Mutations in an antibody Fv directed at a ribonuclease P protein

Target, the ribonuclease P protein component from Verrucomicrobiota: MRLSRKHSMTQRSQFHGVRKNGRSKAGRFLILSTLEDEALPHPMVGFITTRKVGKAHDRNLLRRRFRAILQRHGDELANPRRYLVTIPRRGAADASFAELEKDWLKQARRLGLLDSE

Starting Fv: VH: QVQLVESGGGVVRPGRSLRLSCAASGFTFSSYSMNWVRQAPGKGLEWVAYIGDGGKWKYYRDSVKGRFTISRDDSKNTLYLQMNSLRTEDTAVYYCARVHNDDGDDDRITGGMDVWGLGTTVTVSS VL: DIVMTQSPLSLSVTPGEPASISCRSSQSLMDVSDIIYLDWYLQKPGHSPQLLIYLVSKRFSGVPDRFSGSGSGTEYTLKISRVEAEDVGVYYCMQDFQTTDTFGQGTKLEIK

Backbone model:
Amino acid sequence: MRLSRKHSMTQRSQFHGVRKNGRSKAGRFLILSTLEDEALPHPMVGFITTRKVGKAHDRNLLRRRFRAILQRHGDELANPRRYLVTIPRRGAADASFAELEKDWLKQARRLGLLDSE
Amino acid sequence: QVQLVESGGGVVRPGRSLRLSCAASGFTFSSYSMNWVRQAPGKGLEWVAYIGDGGKWKYYRDSVKGRFTISRDDSKNTLYLQMNSLRTEDTAVYYCARVHNDDGDDDRITGGMDVWGLGTTVTVSS
Amino acid sequence: DIVMTQSPLSLSVTPGEPASISCRSSQSLMDVSDIIYLDWYLQKPGHSPQLLIYLVSKRFSGVPDRFSGSGSGTEYTLKISRVEAEDVGVYYCMQDFQTTDTFGQGTKLEIK
């Protein structure tokens, strides 16, 4: 799936809404949060990266990696009309891309997000 | 300078309606979530309603659900509170308040109401 | 709704002495990301409320460093290391964890 600017969550109230109304699963390296919204035409994607996970370059790298994971797996979403927020945990900047991808997929399955498996 | 000015308060009988307005200036209003907070005479602060930036997300305290409607017009930099079926228990000073956007973290949502108006008084009595 | 309980409801402090205000929540205010949604406000006599501290311990811009916040779980504290005359007013804690936000009942601080 190609993620363009229209898929990006840009309003703080969108993050607030997912926090208050959504569902979450915490893995070793990340937390995945989601909220269905039938008014959405496509997924809305956001990231919460804080100084707890690293310096600016670490946070930028994590955002790029999570965007890449979402682009690889976005067409596997059973219901694409949703918000998806990925929140790295302490240690995520030192994990490999494969470890992050495995953890993301595990949390996505636990949330029931994916068509297969 | 950053400013919020409430208006529309008054004295009304129970069951009537009022519409409060909050005029914002000195900042990009459309980028901020907003609250209404009230304070009955001699009492503490009580949160009333929230509206997110963009206007999609709205939350209300249970005692006003179905009676009050929060809204915003970003082209006019104005926050509104439509108050229907007013009760004597709604008597209070009503403040509008801006939700703080923390400058230190990326896409994080921050709490805290960093700018408050002076308030407008609503009195509901027979 | 989450109930916020402050103690004491009133205190009288000699200028230059410390003050401590407690706030208890009926449940944890921590989300899955370990972020805690607890703020502190001061309402000076005759004025609108003002933000002192947000997210437990972050001082808002312009707030003196004699104000500090701490806590976790269901227990939170606002401390003033050296009370000054300008600190008089009513202090409120507030939670923004759920869709319904709630304030504590307030703590009135007076100067002896």

The site centres on a basic, helical stretch of the target from Arg12 to Asn21. Heavy-chain CDR-H2 lies against Ser13 and its neighbours, CDR-H3 reaches Arg12 and Arg51, and the light chain meets Arg19, Lys20 and the strand residues Ser24 and Ile31. All structures and binding outcomes here come from computation rather than experiment. Numbering is sequential along each chain, and residues without a heavy-chain or light-chain label belong to the target. Each mutant derives from the parent sequence, the best design up to that point.

(1) Heavy-chain Asp53→Leu, Gly54→Thr and Asp107→Leu replace an aspartate hydrogen-bonded to Arg12 and Ser13, a glycine grazing Gln11 and an aspartate grazing Ile48. This mutant is predicted to bind far more weakly than the parent sequence. It cannot be placed reliably on the target. One plausible cause is that leucine cannot make the side-chain hydrogen bonds of heavy-chain Asp53.

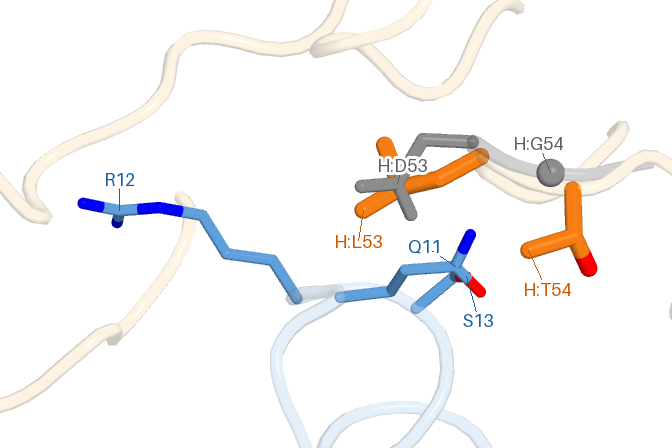
Heavy-chain Asp53→Leu and Gly54→Thr are overlaid on the parent pose near Gln11, Arg12 and Ser13, with old side chains gray, new ones orange and target residues blue. In every panel, a dashed line is a polar contact in that particular model; the discussion ignores those that don't recur across predictions.

(2) Heavy-chain Lys56→Trp and Arg108→Leu replace a lysine salt-bridged to Asp37 and an arginine in slight contact with Arg12 and Ile48. With both in place, predicted affinity is much lower. No dependable pose emerges, so blaming the lost salt bridge is conjecture.

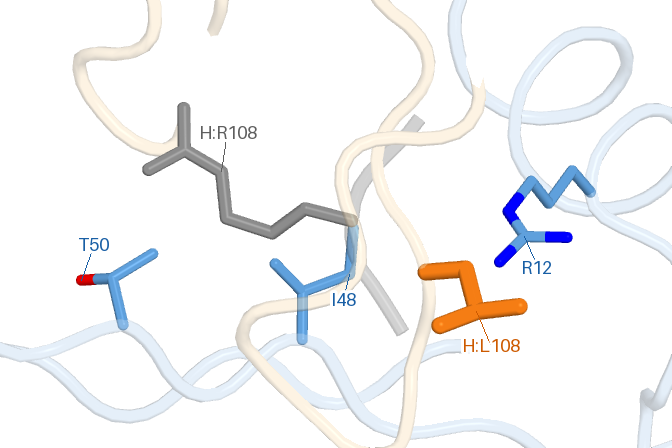
Heavy-chain Arg108→Leu is shown with target Arg12, Ile48 and Thr50.

(3) Heavy-chain Asp106→Tyr alters a residue with no stable contact, and light-chain Tyr37→Trp alters one that rests against Arg19 and hydrogen-bonds to it. In silico, the pair should raise affinity, and this mutant becomes the parent sequence. The new tyrosine lies against Thr50, the tryptophan retains the Arg19 packing without the hydrogen bond, and heavy-chain Lys56 gains a hydrogen bond to Tyr83. More buried aromatic surface at either position may explain the gain.

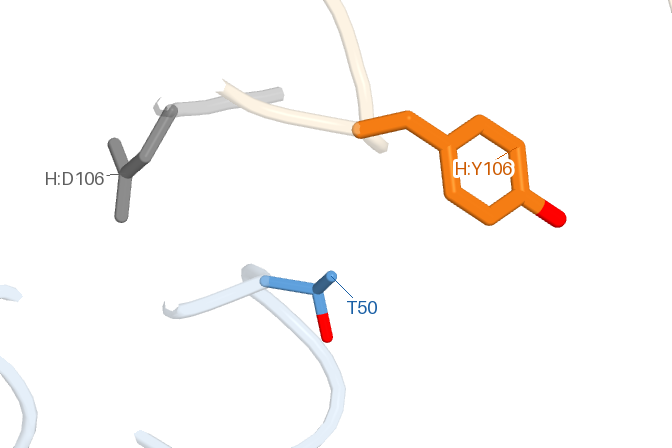
Heavy-chain Asp106→Tyr is shown beside target Thr50, with the old binder overlaid on the new pose.

(4) Heavy-chain Gly54→Thr, Asp105→Asn and Thr110→Lys change residues that respectively graze Gln11, skim Thr50 and Arg51, and pack against Arg12. The mutant suffers a large loss of predicted affinity. Its pose is uncertain, but removing an acid and adding a lysine probably suits this basic surface poorly, and threonine may crowd CDR-H2.

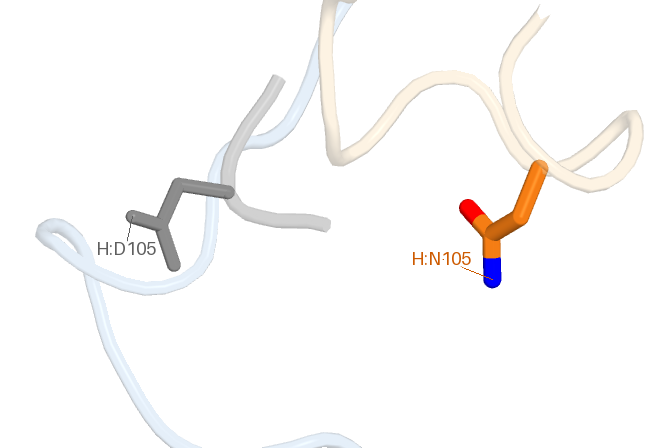
Heavy-chain Asp105→Asn is overlaid on the parent pose, with no target residue near enough to draw.

(5) Heavy-chain Asp105→Glu accompanies light-chain Val32→Ile and Ser33→Thr. The aspartate skims Thr50 and Arg51, the valine contacts Ser24 and Ile31, and the serine only brushes Ile31, Lys52 and Ile87. The binder carrying all three is predicted to outperform the parent sequence and replaces it. The glutamate forms a salt bridge with Lys52 and a backbone hydrogen bond with Arg51. The isoleucine extends its packing to Lys25 and Ala26, and the threonine settles against Ile31 and Ile87. Slightly larger side chains of similar chemistry appear to close small gaps.

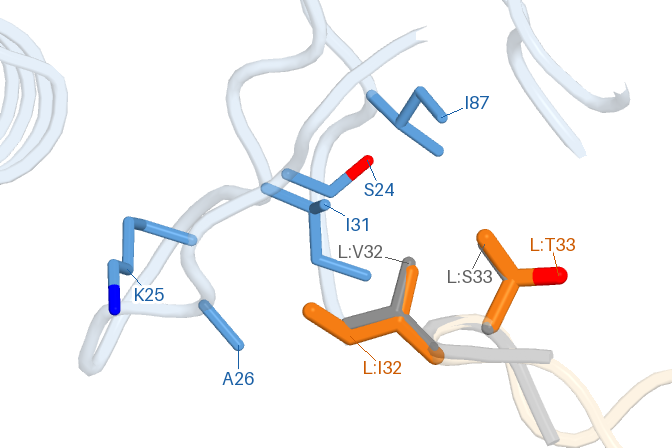
Light-chain Val32→Ile and Ser33→Thr are shown with target Ser24, Lys25, Ala26, Ile31 and Ile87.

(6) Heavy-chain Tyr50→Trp and Glu105→Gln accompany light-chain Gln98→Ala. The tyrosine hydrogen-bonds to His16, the glutamate holds Arg51 and Lys52, and the light-chain glutamine bonds to Lys20 through its backbone. Once these are introduced, computed affinity is lower. The alanine preserves the backbone bond, whereas the tryptophan contacts Ser13 and His16 without hydrogen bonding and heavy-chain Gln105 disengages. The lost polar contacts are the likely cost.

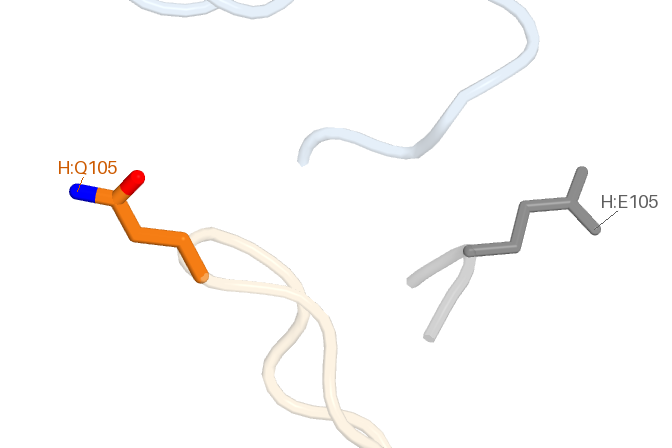
Heavy-chain Glu105→Gln is shown with the old binder overlaid on the new pose and no target residue within drawing range.

(7) Heavy-chain Trp57→Phe and Arg108→Phe accompany light-chain Phe97→Leu. The tryptophan covers Ser13, Gln14, Gly17, Leu35 and Tyr83, the arginine lies on Phe15 and Ile48, and the light-chain phenylalanine grazes Arg19 and Lys20. In silico, affinity should barely change, and the parent sequence stays. Heavy-chain Phe57 gives up only Leu35, heavy-chain Phe108 trades Ile48 for Arg12, and the leucine backbone bonds to Arg19. CDR-H3 also gains hydrogen bonds to Thr49 and Thr50, so gains and losses may cancel.

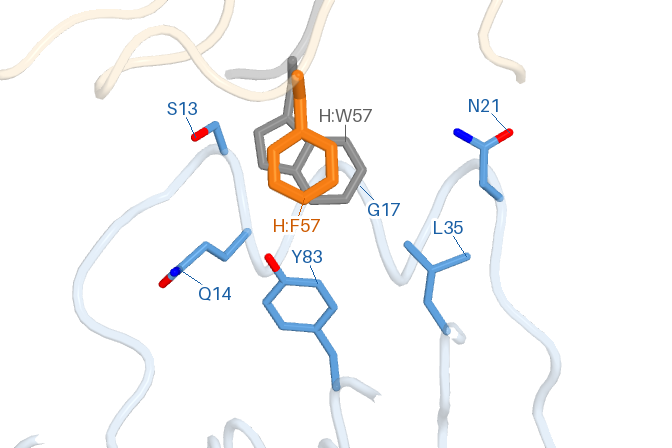
Heavy-chain Trp57→Phe is shown among target Ser13, Gln14, Gly17, Leu35 and Tyr83.

(8) Heavy-chain Gly54→Phe and Asp107→Tyr replace the glycine near Gln11 and an aspartate now hydrogen-bonded to the Thr49 backbone. The mutant loses much of its predicted affinity. The phenylalanine contacts Gln11, Ser13 and Gln14, but heavy-chain Asp53 loses hydrogen bonds to Ser13, and the tyrosine merely brushes Phe47, Ile48 and Thr49. Added bulk seems to displace well-aligned polar contacts.

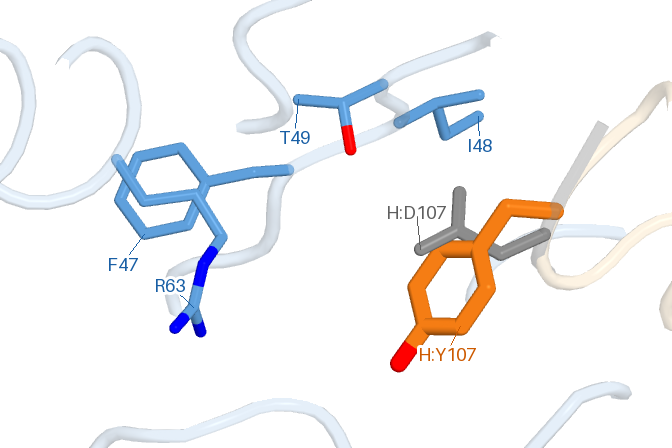
Heavy-chain Asp107→Tyr is shown with target Phe47, Ile48, Thr49 and Arg63.

(9) Heavy-chain Gly54→Glu, Gly104→Arg and Asp107→Asn replace glycines grazing Gln11 and Arg51, respectively, and the aspartate bonded to Thr49. This binder is predicted to fall far short of the parent sequence. The new residues hydrogen-bond to Ser13, Arg51 and Phe47, in that order. However, heavy-chain Asp53 loses a bond to Ser13, and heavy-chain Trp57 and Glu105 lose packing against Gln14 and Lys52, suggesting that both loops shift unfavourably.

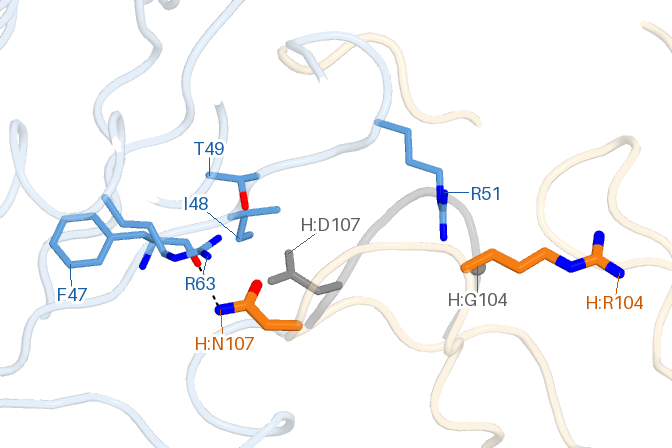
Heavy-chain Asp107→Asn and Gly104→Arg are shown with target Phe47, Thr49, Arg51 and Arg63.

(10) Heavy-chain Trp57→Phe and Arg108→Tyr accompany light-chain Asp101→Val. The tryptophan covers the patch around Gly17 and Tyr83, the arginine lies on Phe15 and Ile48, and the aspartate pairs with Lys20. With these mutations, predicted affinity is higher, and all three enter the parent sequence. The phenylalanine keeps every contact but Leu35, the tyrosine spans Thr10, Arg12 and Phe15, and the valine makes no lasting contact. Elsewhere, contacts with Thr49 and Arg19 are added, while a His16 hydrogen bond and some CDR-L1 packing disappear. Mutant 7 shares heavy-chain Phe57, so the difference probably lies in the other mutations, perhaps the tyrosine's broader packing.

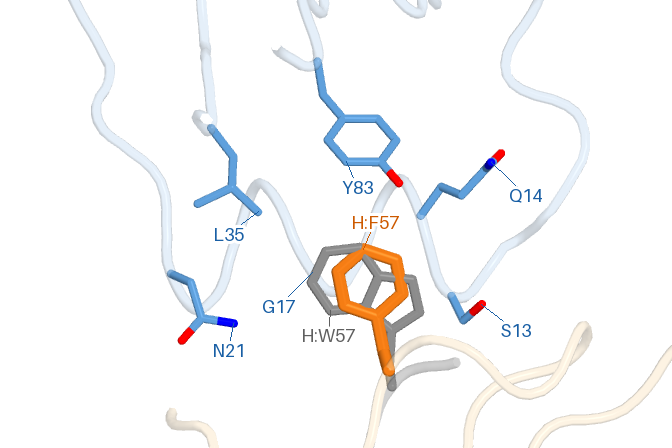
Heavy-chain Trp57→Phe is shown beside target Ser13, Gln14, Gly17, Asn21, Leu35 and Tyr83.

(11) Heavy-chain Lys56→Leu replaces the salt-bridge partner of Asp37, and light-chain Trp37→Glu replaces a ring lying on His16 and Arg19. In silico, these should lower affinity sharply. The glutamate forms salt bridges with Arg19 and Lys20, but the leucine finds no stable partner and CDR-H3 loses its backbone bonds with Thr49 and Arg51. The new charge pairs apparently cannot offset these losses.

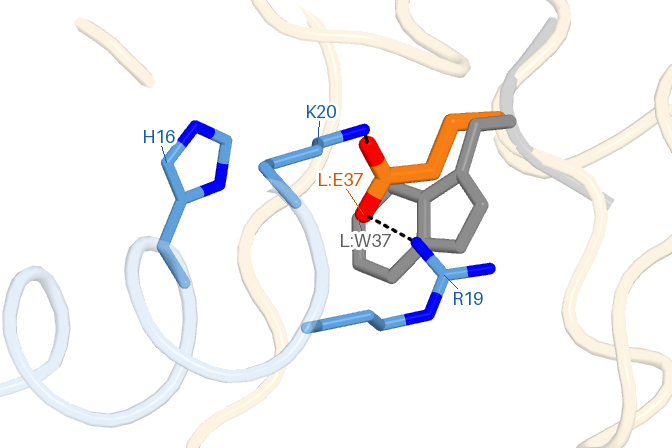
Light-chain Trp37→Glu is shown with target His16, Arg19 and Lys20.

(12) Heavy-chain Phe57→Gln and Asp107→Leu accompany light-chain Asp96→Glu. The phenylalanine covers Ser13, Gln14, Gly17 and Tyr83, the heavy-chain aspartate engages Thr49 and Arg63, and the light-chain aspartate engages Arg19 and Lys20. The mutant's computed affinity drops steeply. The glutamine retains only Ser13, the leucine scarcely reaches the target, and the glutamate makes just a backbone bond to Lys20. Lost aromatic packing and lost salt bridges to Arg63 and Lys20 may all contribute.

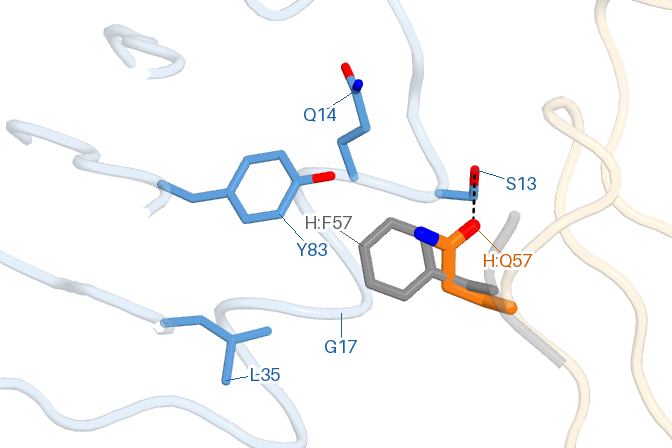
Heavy-chain Phe57→Gln is shown with target Ser13, Gln14, Gly17, Leu35 and Tyr83.

(13) Heavy-chain Phe57→Tyr and Tyr106→Leu accompany light-chain Ile32→Met. The phenylalanine covers the same patch, the tyrosine rests on Thr50, and the isoleucine contacts Ser24, Ala26 and Ile31. This binder is predicted to underperform the parent sequence by a wide margin. The new tyrosine hydrogen-bonds to Tyr83 but leaves Gly17, the leucine contacts Arg63 instead of Thr50, and the methionine adds Lys25. CDR-H3 again loses its backbone pairing with Thr49 and Arg51, possibly the main cost.

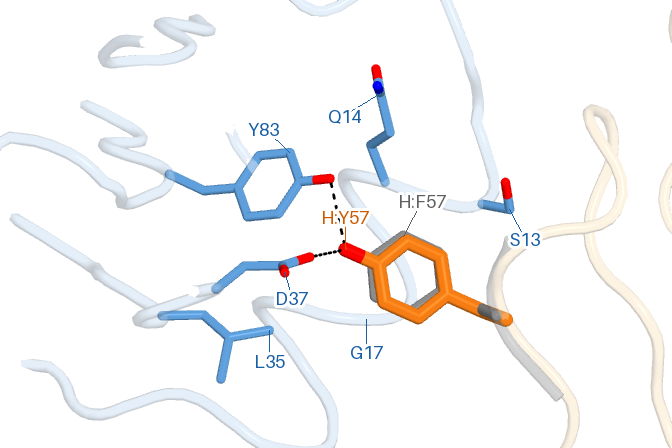
Heavy-chain Phe57→Tyr is shown with target Ser13, Gln14, Gly17, Asp37 and Tyr83.

(14) Heavy-chain Gly52→Tyr replaces a glycine grazing Ser13, and light-chain Trp37→Glu replaces the ring on His16 and Arg19. With both present, affinity is expected to be much lower. No reliable pose is available to explain why, although crowding in CDR-H2 and loss of the tryptophan's packing are both plausible.

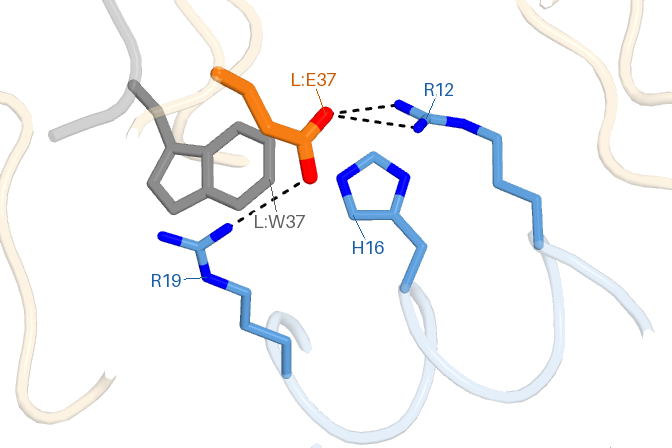
Light-chain Trp37→Glu is shown with target Arg12, His16 and Arg19.

The best design overall is mutant 10: VH: QVQLVESGGGVVRPGRSLRLSCAASGFTFSSYSMNWVRQAPGKGLEWVAYIGDGGKFKYYRDSVKGRFTISRDDSKNTLYLQMNSLRTEDTAVYYCARVHNDDGEYDYITGGMDVWGLGTTVTVSS VL: DIVMTQSPLSLSVTPGEPASISCRSSQSLMDITDIIWLDWYLQKPGHSPQLLIYLVSKRFSGVPDRFSGSGSGTEYTLKISRVEAEDVGVYYCMQDFQTTVTFGQGTKLEIK

It carries heavy-chain Trp57→Phe, Asp105→Glu, Asp106→Tyr and Arg108→Tyr, and light-chain Val32→Ile, Ser33→Thr, Tyr37→Trp and Asp101→Val. It is predicted to bind far better than the starting Fv, through a confidently modelled interface.

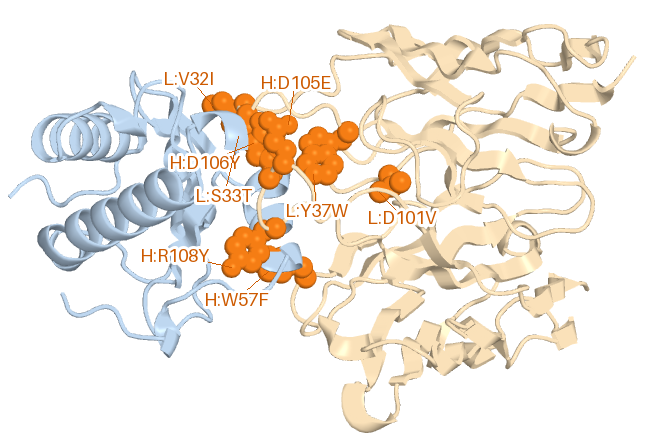
The final complex is shown with the target pale blue, the binder pale orange and side chains that differ from the start as orange spheres.

Because every mutant combines mutations, preferences at single positions remain inferences. The predictions favour a CDR-H3 with acids at heavy-chain 105 and 107, whose side chains reach Lys52 and Arg63 while their backbones pair with Arg51 and Thr49. Tyrosines at heavy-chain 106 and 108 add packing against Thr50 and around Arg12. In CDR-H2, they favour heavy-chain Asp53 for hydrogen bonds to Ser13, heavy-chain Lys56 opposite Asp37, and phenylalanine or tryptophan at heavy-chain 57.

On the other chain, they favour light-chain Ile32 and Thr33 against the strands, light-chain Trp37 over His16 and Arg19, and light-chain Asp96 opposite Lys20, whereas the salt bridge from light-chain Asp101 appears dispensable. The predictions argue against enlarging heavy-chain Gly52 or Gly54, neutralising heavy-chain Glu105 or Asp107, and exchanging aromatic packing for charge merely because the site is basic.